# Nanobody design against a Flavobacterium putative quinol monooxygenase

Target sequence: MITVTGTFTVKKNKIEEFQTGTLELQNASLNTDKGCIEYKFHQQQDAPENFFVYEIWDEMASLELHGASQHFNKFSKLLEGNLDKELDIRIYNTI

Starting nanobody, numbered sequentially along the chain: QVQLVESGGGLVQAGGSLRLSCAASGFTEINYAMGWYRQAPGKEREFVAAIQTFYGFTYYADSVKGRFTISRDNAKNTVYLQMNSLKPEDTAVYYCAVGLNNPSKRVEDVDYWGQGTQVTVSS

Predicted starting complex, target first:
């Protein structure tokens, strides 16, 4: 099993757009992506511009297909030009 | 304006190594494929290796697996191709390629090409 974590900081005037966009990505991933076990976005309690995502995939090949999906590409377009900090994406093998 | 700047080609003896680099600029996409194709005299341009930039997945043609390694410097938006155990059949013009419709191993899905760098492997 594969675990993915992501953190990103969005421009403050984009917070509501990202609240919508992250939920759309979350729902599409859970409903349509083979091998998607968990996909949940979070906002930092005292700094809502800071987002965290936690994902679990059955295998690496499932994550590869997700990264090529239309719903992921749509979300990646939303990220472009709207971040205050560099993305931090980490991929783990579940022990 | 998209620019791809290649370097690192040259002449090398069989069994030797070369490192190619390609620096990309002029686009804002974060989820794309960047890599290398090659064209030998009298042959069609063929896929060599690529990296998908968001997750870092790497892809290799069967003919280069275990000998070539692709890597990326995210800070410089530069990809490298470390070519080890070179063979005369690796002789080709090597082209840096960017495909914004990610991930792709097909020539028709490449959006931007570099000018190419010659790699010659003598026996």

All structures and effects on binding described here were computed, and none was measured.

## CDR1 and the aromatic residues of CDR2

The first step, N31H in CDR1, was predicted to bind far more weakly than the starting design, which served as the reference. Binder Asn31 had hydrogen-bonded to the target's Gly67 backbone and Asn73 while resting against Phe72. With histidine, no reliable binding arrangement emerged, perhaps because a ring could not reproduce the fit of the small amide.

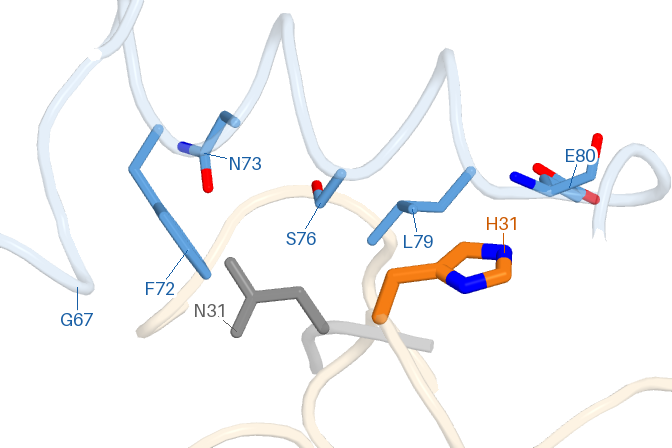
N31H near target Gly67, Phe72 and Asn73, with the old side chain in gray, the new one in orange and target residues in blue. Dashes in these pictures mark polar contacts in a single prediction; the text goes by what most predictions agree on, which may be fewer bonds.

I30N in CDR1 with F54I in CDR2 left predicted binding essentially unchanged, so the reference stayed. Binder Ile30 had touched target Leu79 and Glu80, whereas asparagine kept Glu80 and hydrogen-bonded to Ser76. Binder Phe54 had spanned target Phe72, Leu79, Leu87 and Ile89, but isoleucine reached only Phe72. The bond from binder Asn31 to target Asn73 also disappeared. New polar contacts may have offset the lost hydrophobic ones.

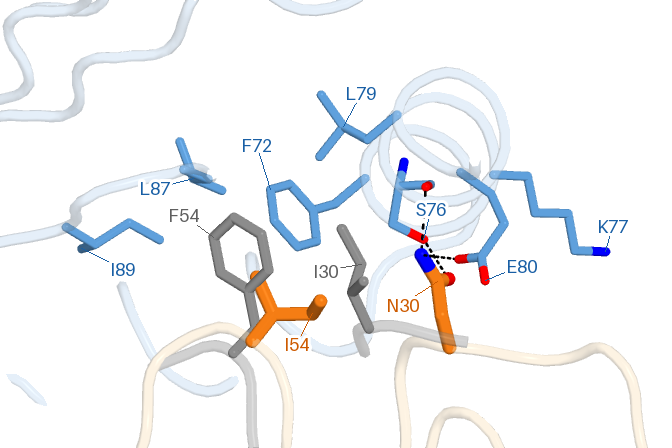
I30N and F54I beside target Phe72, Ser76, Leu79, Glu80, Leu87 and Ile89.

F57L in CDR2 came out far behind in the prediction. Binder Phe57 had lain against the target's helical residues Met60, Leu63 and Glu64, and the leucine variant could not be placed with confidence. Hydrophobicity alone was apparently insufficient on this surface, which may need a broad, flat ring.

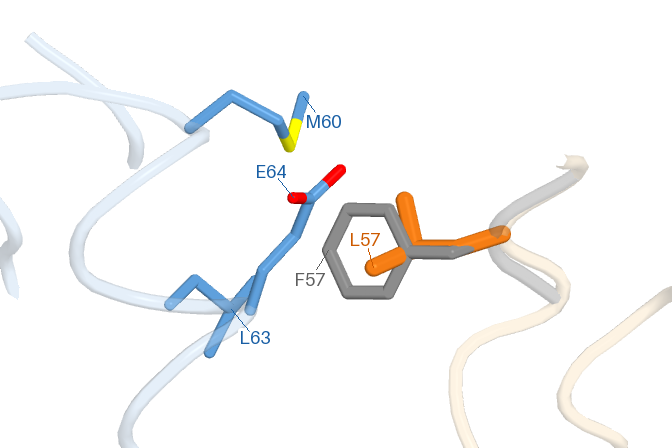
F57L laid onto the earlier pose, with target Met60, Leu63 and Glu64.

With E29I in CDR1 and F54G, the modelled interface deteriorated. Binder Glu29 had touched target Glu80, and glycine removed the entire Phe54 side chain from the hydrophobic patch around target Phe72. That loss was a plausible cause, but the variant had no dependable pose and the two replacements could not be separated.

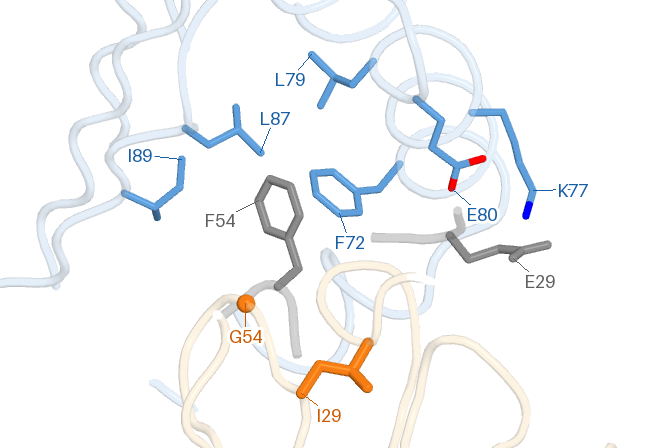
F54G and E29I laid onto the earlier pose, with target Phe72, Leu79, Glu80, Leu87 and Ile89.

N31Y reduced predicted binding. The nanobody shifted, and its Tyr31 lay against target Ser76, Leu79, Glu80 and Leu87, with backbone hydrogen bonds to Lys77 and Glu80. The original link to target Gly67 was gone, and binder Ile30 lost Leu79. Like histidine, tyrosine seemed too bulky for the site that asparagine had occupied.

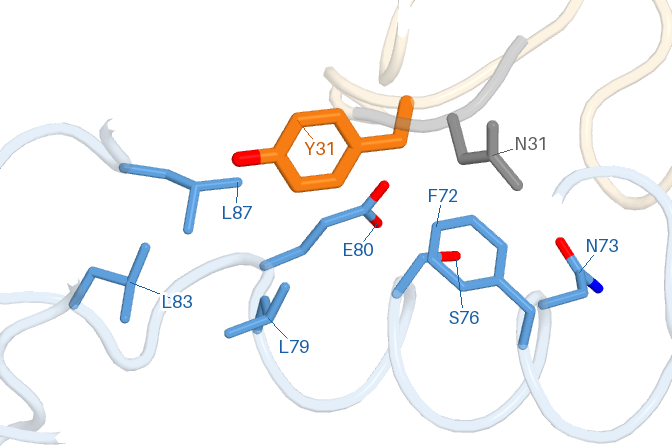
N31Y with target Phe72, Asn73, Ser76, Leu79, Glu80 and Leu87.

The step combining F57H with P103F in CDR3 was predicted to be very harmful. Binder Pro103 had only grazed target Ala68, while Phe57 had covered Met60, Leu63 and Glu64. No credible pose was found. Histidine is smaller and more polar than phenylalanine and may have suited that patch poorly, although the added bulk at position 103 could also have contributed.

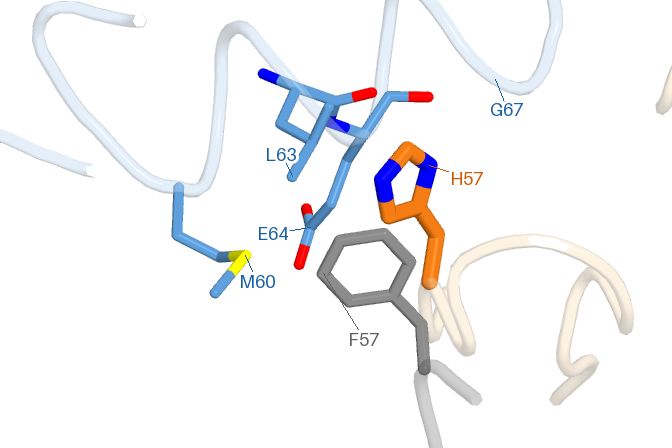
F57H near target Met60, Leu63, Glu64 and Gly67.

## The target helix around Glu64 and Ala68

Y59W in CDR2 improved predicted binding and became the reference. Binder Tyr59 had simply rested on target Glu64. Tryptophan kept that contact and added a hydrogen bond, and a backbone hydrogen bond also appeared between binder Asn101 and target Asn73. The indole probably suited glutamate because it offers both a wide face for the side chain's carbons and an NH for its carboxylate.

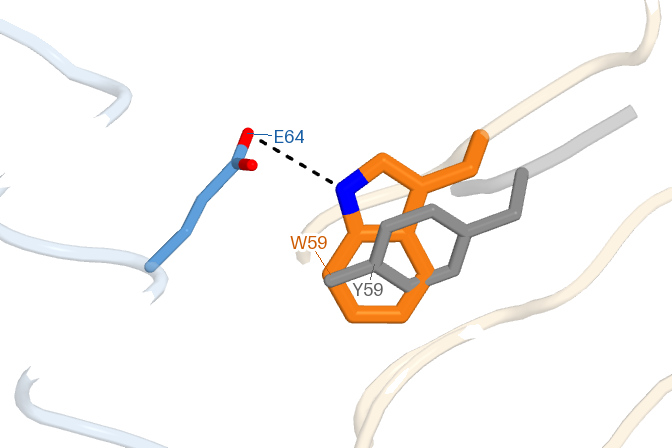
Y59W beside target Glu64.

Y55F in CDR2 and N101P in CDR3 together came out ahead in the prediction, and both were carried forward. Binder Phe55 retained the tyrosine's contacts with target Leu63, Gly67, Phe72, Ile89 and Ile91, but gave up Val4 and the hydrogen bond to His66. Binder Pro101 traded the backbone bond to target Asn73 for contact with Ala68, and Trp59 lost its hydrogen bond to Glu64. A gain despite these losses suggested that nonpolar fit, or a loop stiffened by proline, mattered more than those bonds. Neither replacement was tested alone.

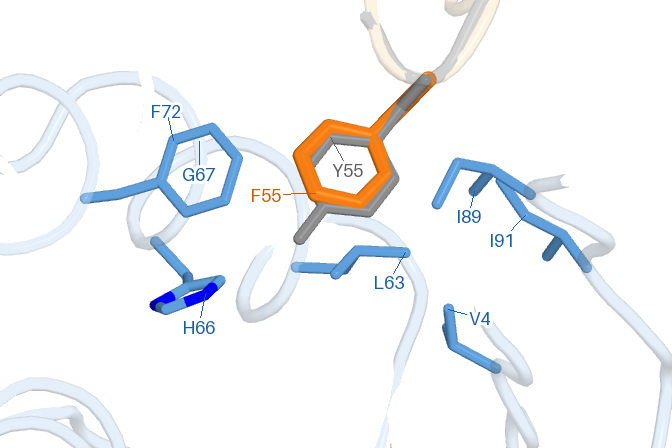
Y55F among target Val4, Leu63, His66, Gly67, Phe72, Ile89 and Ile91.

A variant carrying W59Y and P101E was predicted to bind more weakly than this reference. Binder Tyr59 hydrogen-bonded to target Glu64 but lacked the tryptophan's packing, and Glu101 made no lasting contact where proline had met target Ala68. Either loss could have been responsible, though the result agreed with the earlier preference for tryptophan.

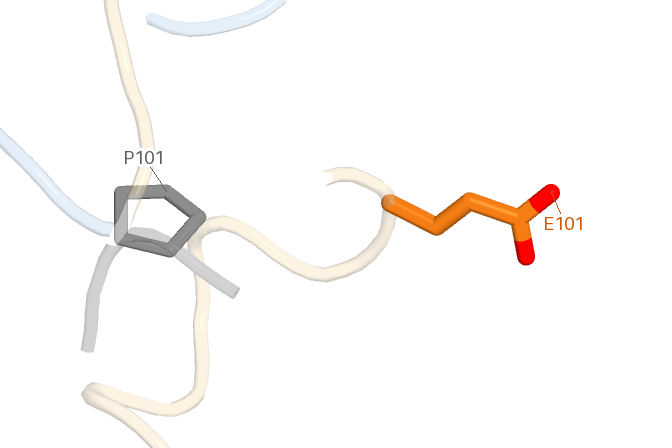
P101E, with the old binder laid onto the new pose and no target residue close enough to draw.

The modelled interface improved with Q52N in CDR2 and N102R in CDR3, and this pair entered the reference. Binder Gln52 had only brushed target Gly67, and asparagine made no persistent contact. Binder Asn102 had been at the fringe of target Leu65 and Ala68, whereas arginine lay along Glu64 and Leu65 and formed a salt bridge with Glu64. Binder Phe55 meanwhile lost target Ile89. The long, positively charged arginine was the likelier source of the gain, but its effect was not isolated.

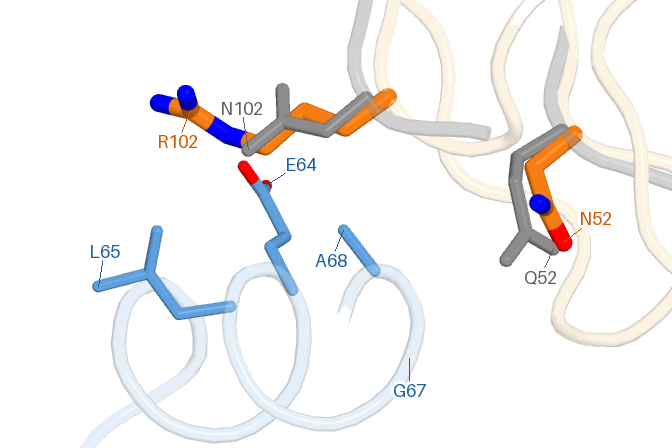
N102R and Q52N with target Glu64, Leu65, Gly67 and Ala68.

## The hydrophobic surface and the flanking loops

F57W with P101D sharply reduced predicted binding. Binder Trp57 kept target Met60, Leu63 and Glu64 and also reached Ile91. Binder Asp101 made a backbone hydrogen bond to target Asn73, where proline by now only skimmed Gly67 and Ala68. Elsewhere, binder Arg102 lost its Glu64 salt bridge and its Leu65 contact, and binder Glu29 lost the salt bridge to target Lys77 seen in the reference. These losses may have outweighed the new contacts.

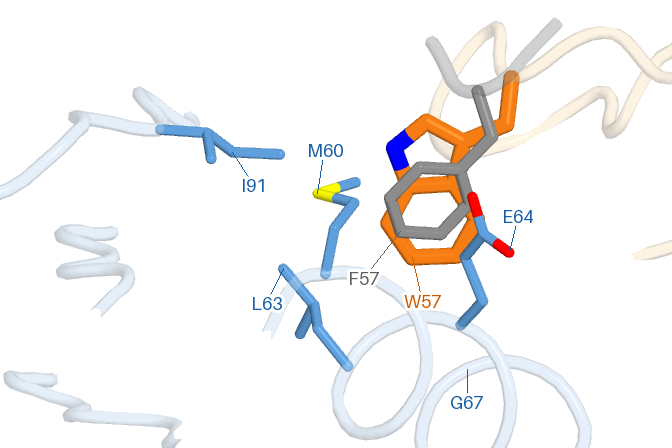
F57W with target Met60, Leu63, Glu64, Gly67 and Ile91.

Pairing F57W with T28V in CDR1 also came out far behind in the prediction. Binder position 28 made only marginal contact with target Glu80 as either threonine or valine. Trp57 again reached target Ile91, and binder Arg102 again lost Leu65. The recurrence pointed to tryptophan, whose larger ring may have disturbed the neighboring fit, although it was never tried alone.

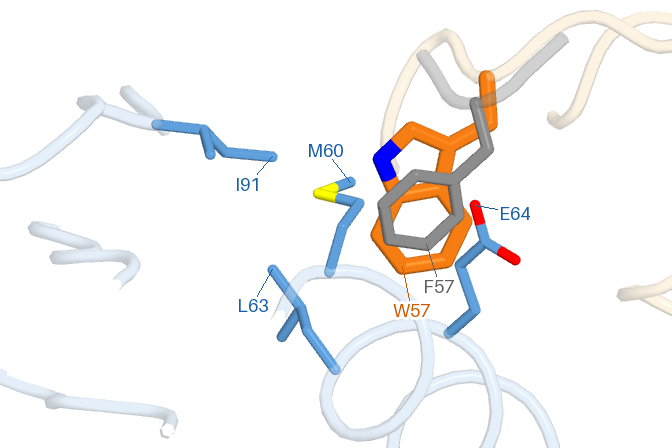
F57W beside target Met60, Leu63, Glu64 and Ile91.

For F54G with F55M, predicted binding was much weaker. The binder's adjacent rings had shared target Phe72, with Phe54 extending to Leu79, Leu87 and Ile89, and Phe55 to Leu63, Gly67 and Ile91. Without them, the position of the nanobody was uncertain. A glycine and a flexible methionine probably could not cover so much hydrophobic surface.

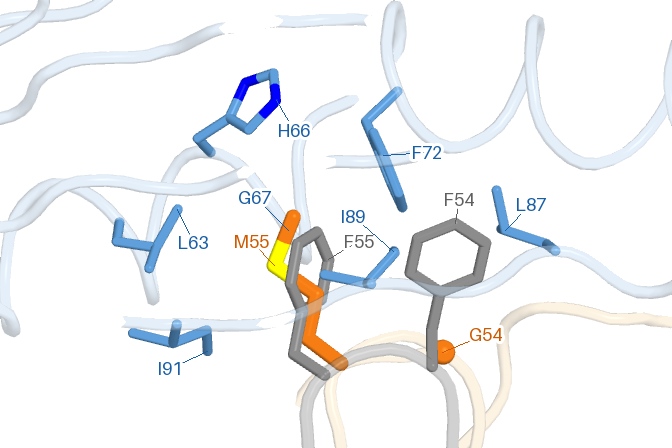
F55M and F54G with target Leu63, Gly67, Phe72, Leu87, Ile89 and Ile91.

G99L in CDR3 was predicted to be harmful. Neither glycine nor leucine made steady contact with the target, yet binder Arg102 lost both its salt bridge to target Glu64 and its contact with Leu65. The effect was presumably indirect, with the added side chain reshaping the loop that presents the arginine.

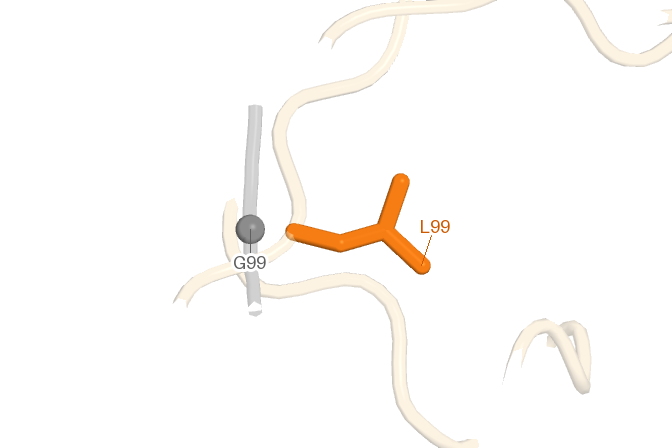
G99L, with no target residue close enough to draw.

With F55I, the modelled interface deteriorated greatly. Binder Phe55 had touched target Leu63, Gly67, Phe72 and Ile91, and isoleucine retained only Phe72. Tyrosine and phenylalanine had both bridged this site, so a flat ring seemed to give a reach that the shorter, branched side chain lacked.

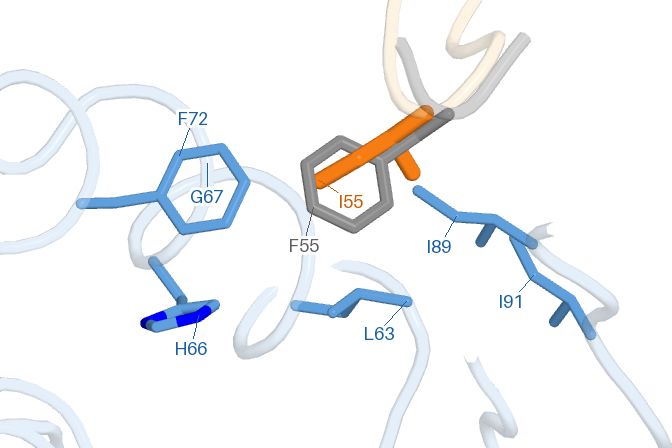
F55I among target Leu63, His66, Gly67, Phe72, Ile89 and Ile91.

E29T together with F57E was predicted to bind far more weakly. Binder Glu29 had formed a salt bridge with target Lys77 and touched Glu80, and threonine removed its charge. Glutamate at position 57 replaced the ring that had faced the target's hydrophobic Met60 and Leu63 and acidic Glu64. Both changes were plausibly unfavorable, but no trustworthy pose was available to distinguish them.

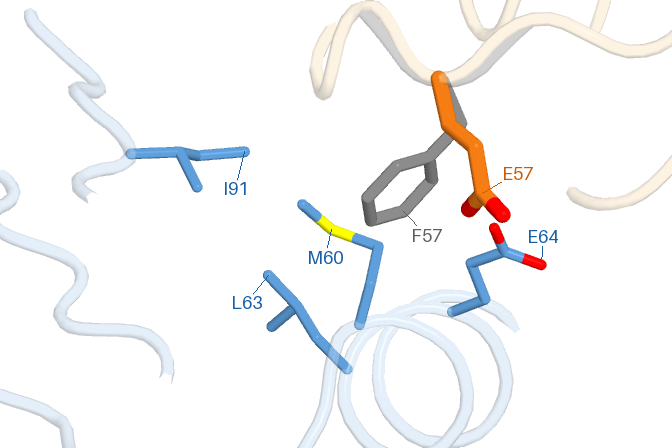
F57E laid onto the earlier pose, with target Met60, Leu63, Glu64 and Ile91.

## The interface as a whole

The best design was the reference set in the tenth step, carrying Q52N, Y55F, Y59W, N101P and N102R. It came out far ahead of the start in the prediction, and its interface was modelled with moderate confidence.

Final sequence: QVQLVESGGGLVQAGGSLRLSCAASGFTEINYAMGWYRQAPGKEREFVAAINTFFGFTWYADSVKGRFTISRDNAKNTVYLQMNSLKPEDTAVYYCAVGLPRPSKRVEDVDYWGQGTQVTVSS

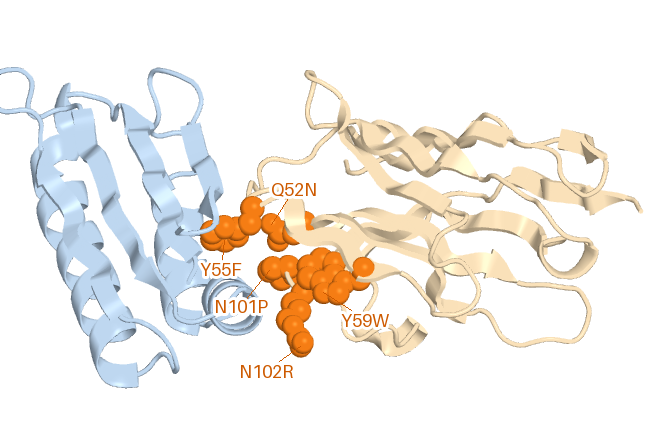
The final complex, with the target in pale blue, the binder in pale orange and side chains that differ from the start as orange spheres.

The predictions favored a hydrophobic center built from binder Phe54, Phe55 and Phe57, covering the target from Met60 and Leu63 across Phe72 to Leu87, Ile89 and Ile91. Position 57 did best as phenylalanine, and position 55 with an aromatic ring. The case for Phe54 was less firm, since isoleucine was tolerated alongside I30N.

At one edge, target Glu64 was best served by a broad tryptophan at binder position 59 and a positive arginine at 102, with proline at 101 and glycine at 99 in the supporting loop. On the CDR1 side, the favored design kept the small Asn31 bonded to the target's Gly67 backbone, Ile30 against Leu79 and Glu80, and the acidic Glu29 paired with Lys77.

The predictions argued against rings at binder position 31, isoleucine at 55, leucine at 57 and added bulk at 99. On the evidence of paired replacements only, they also disfavored glycine at 54, acidic residues at 101, and larger or more polar side chains at 57.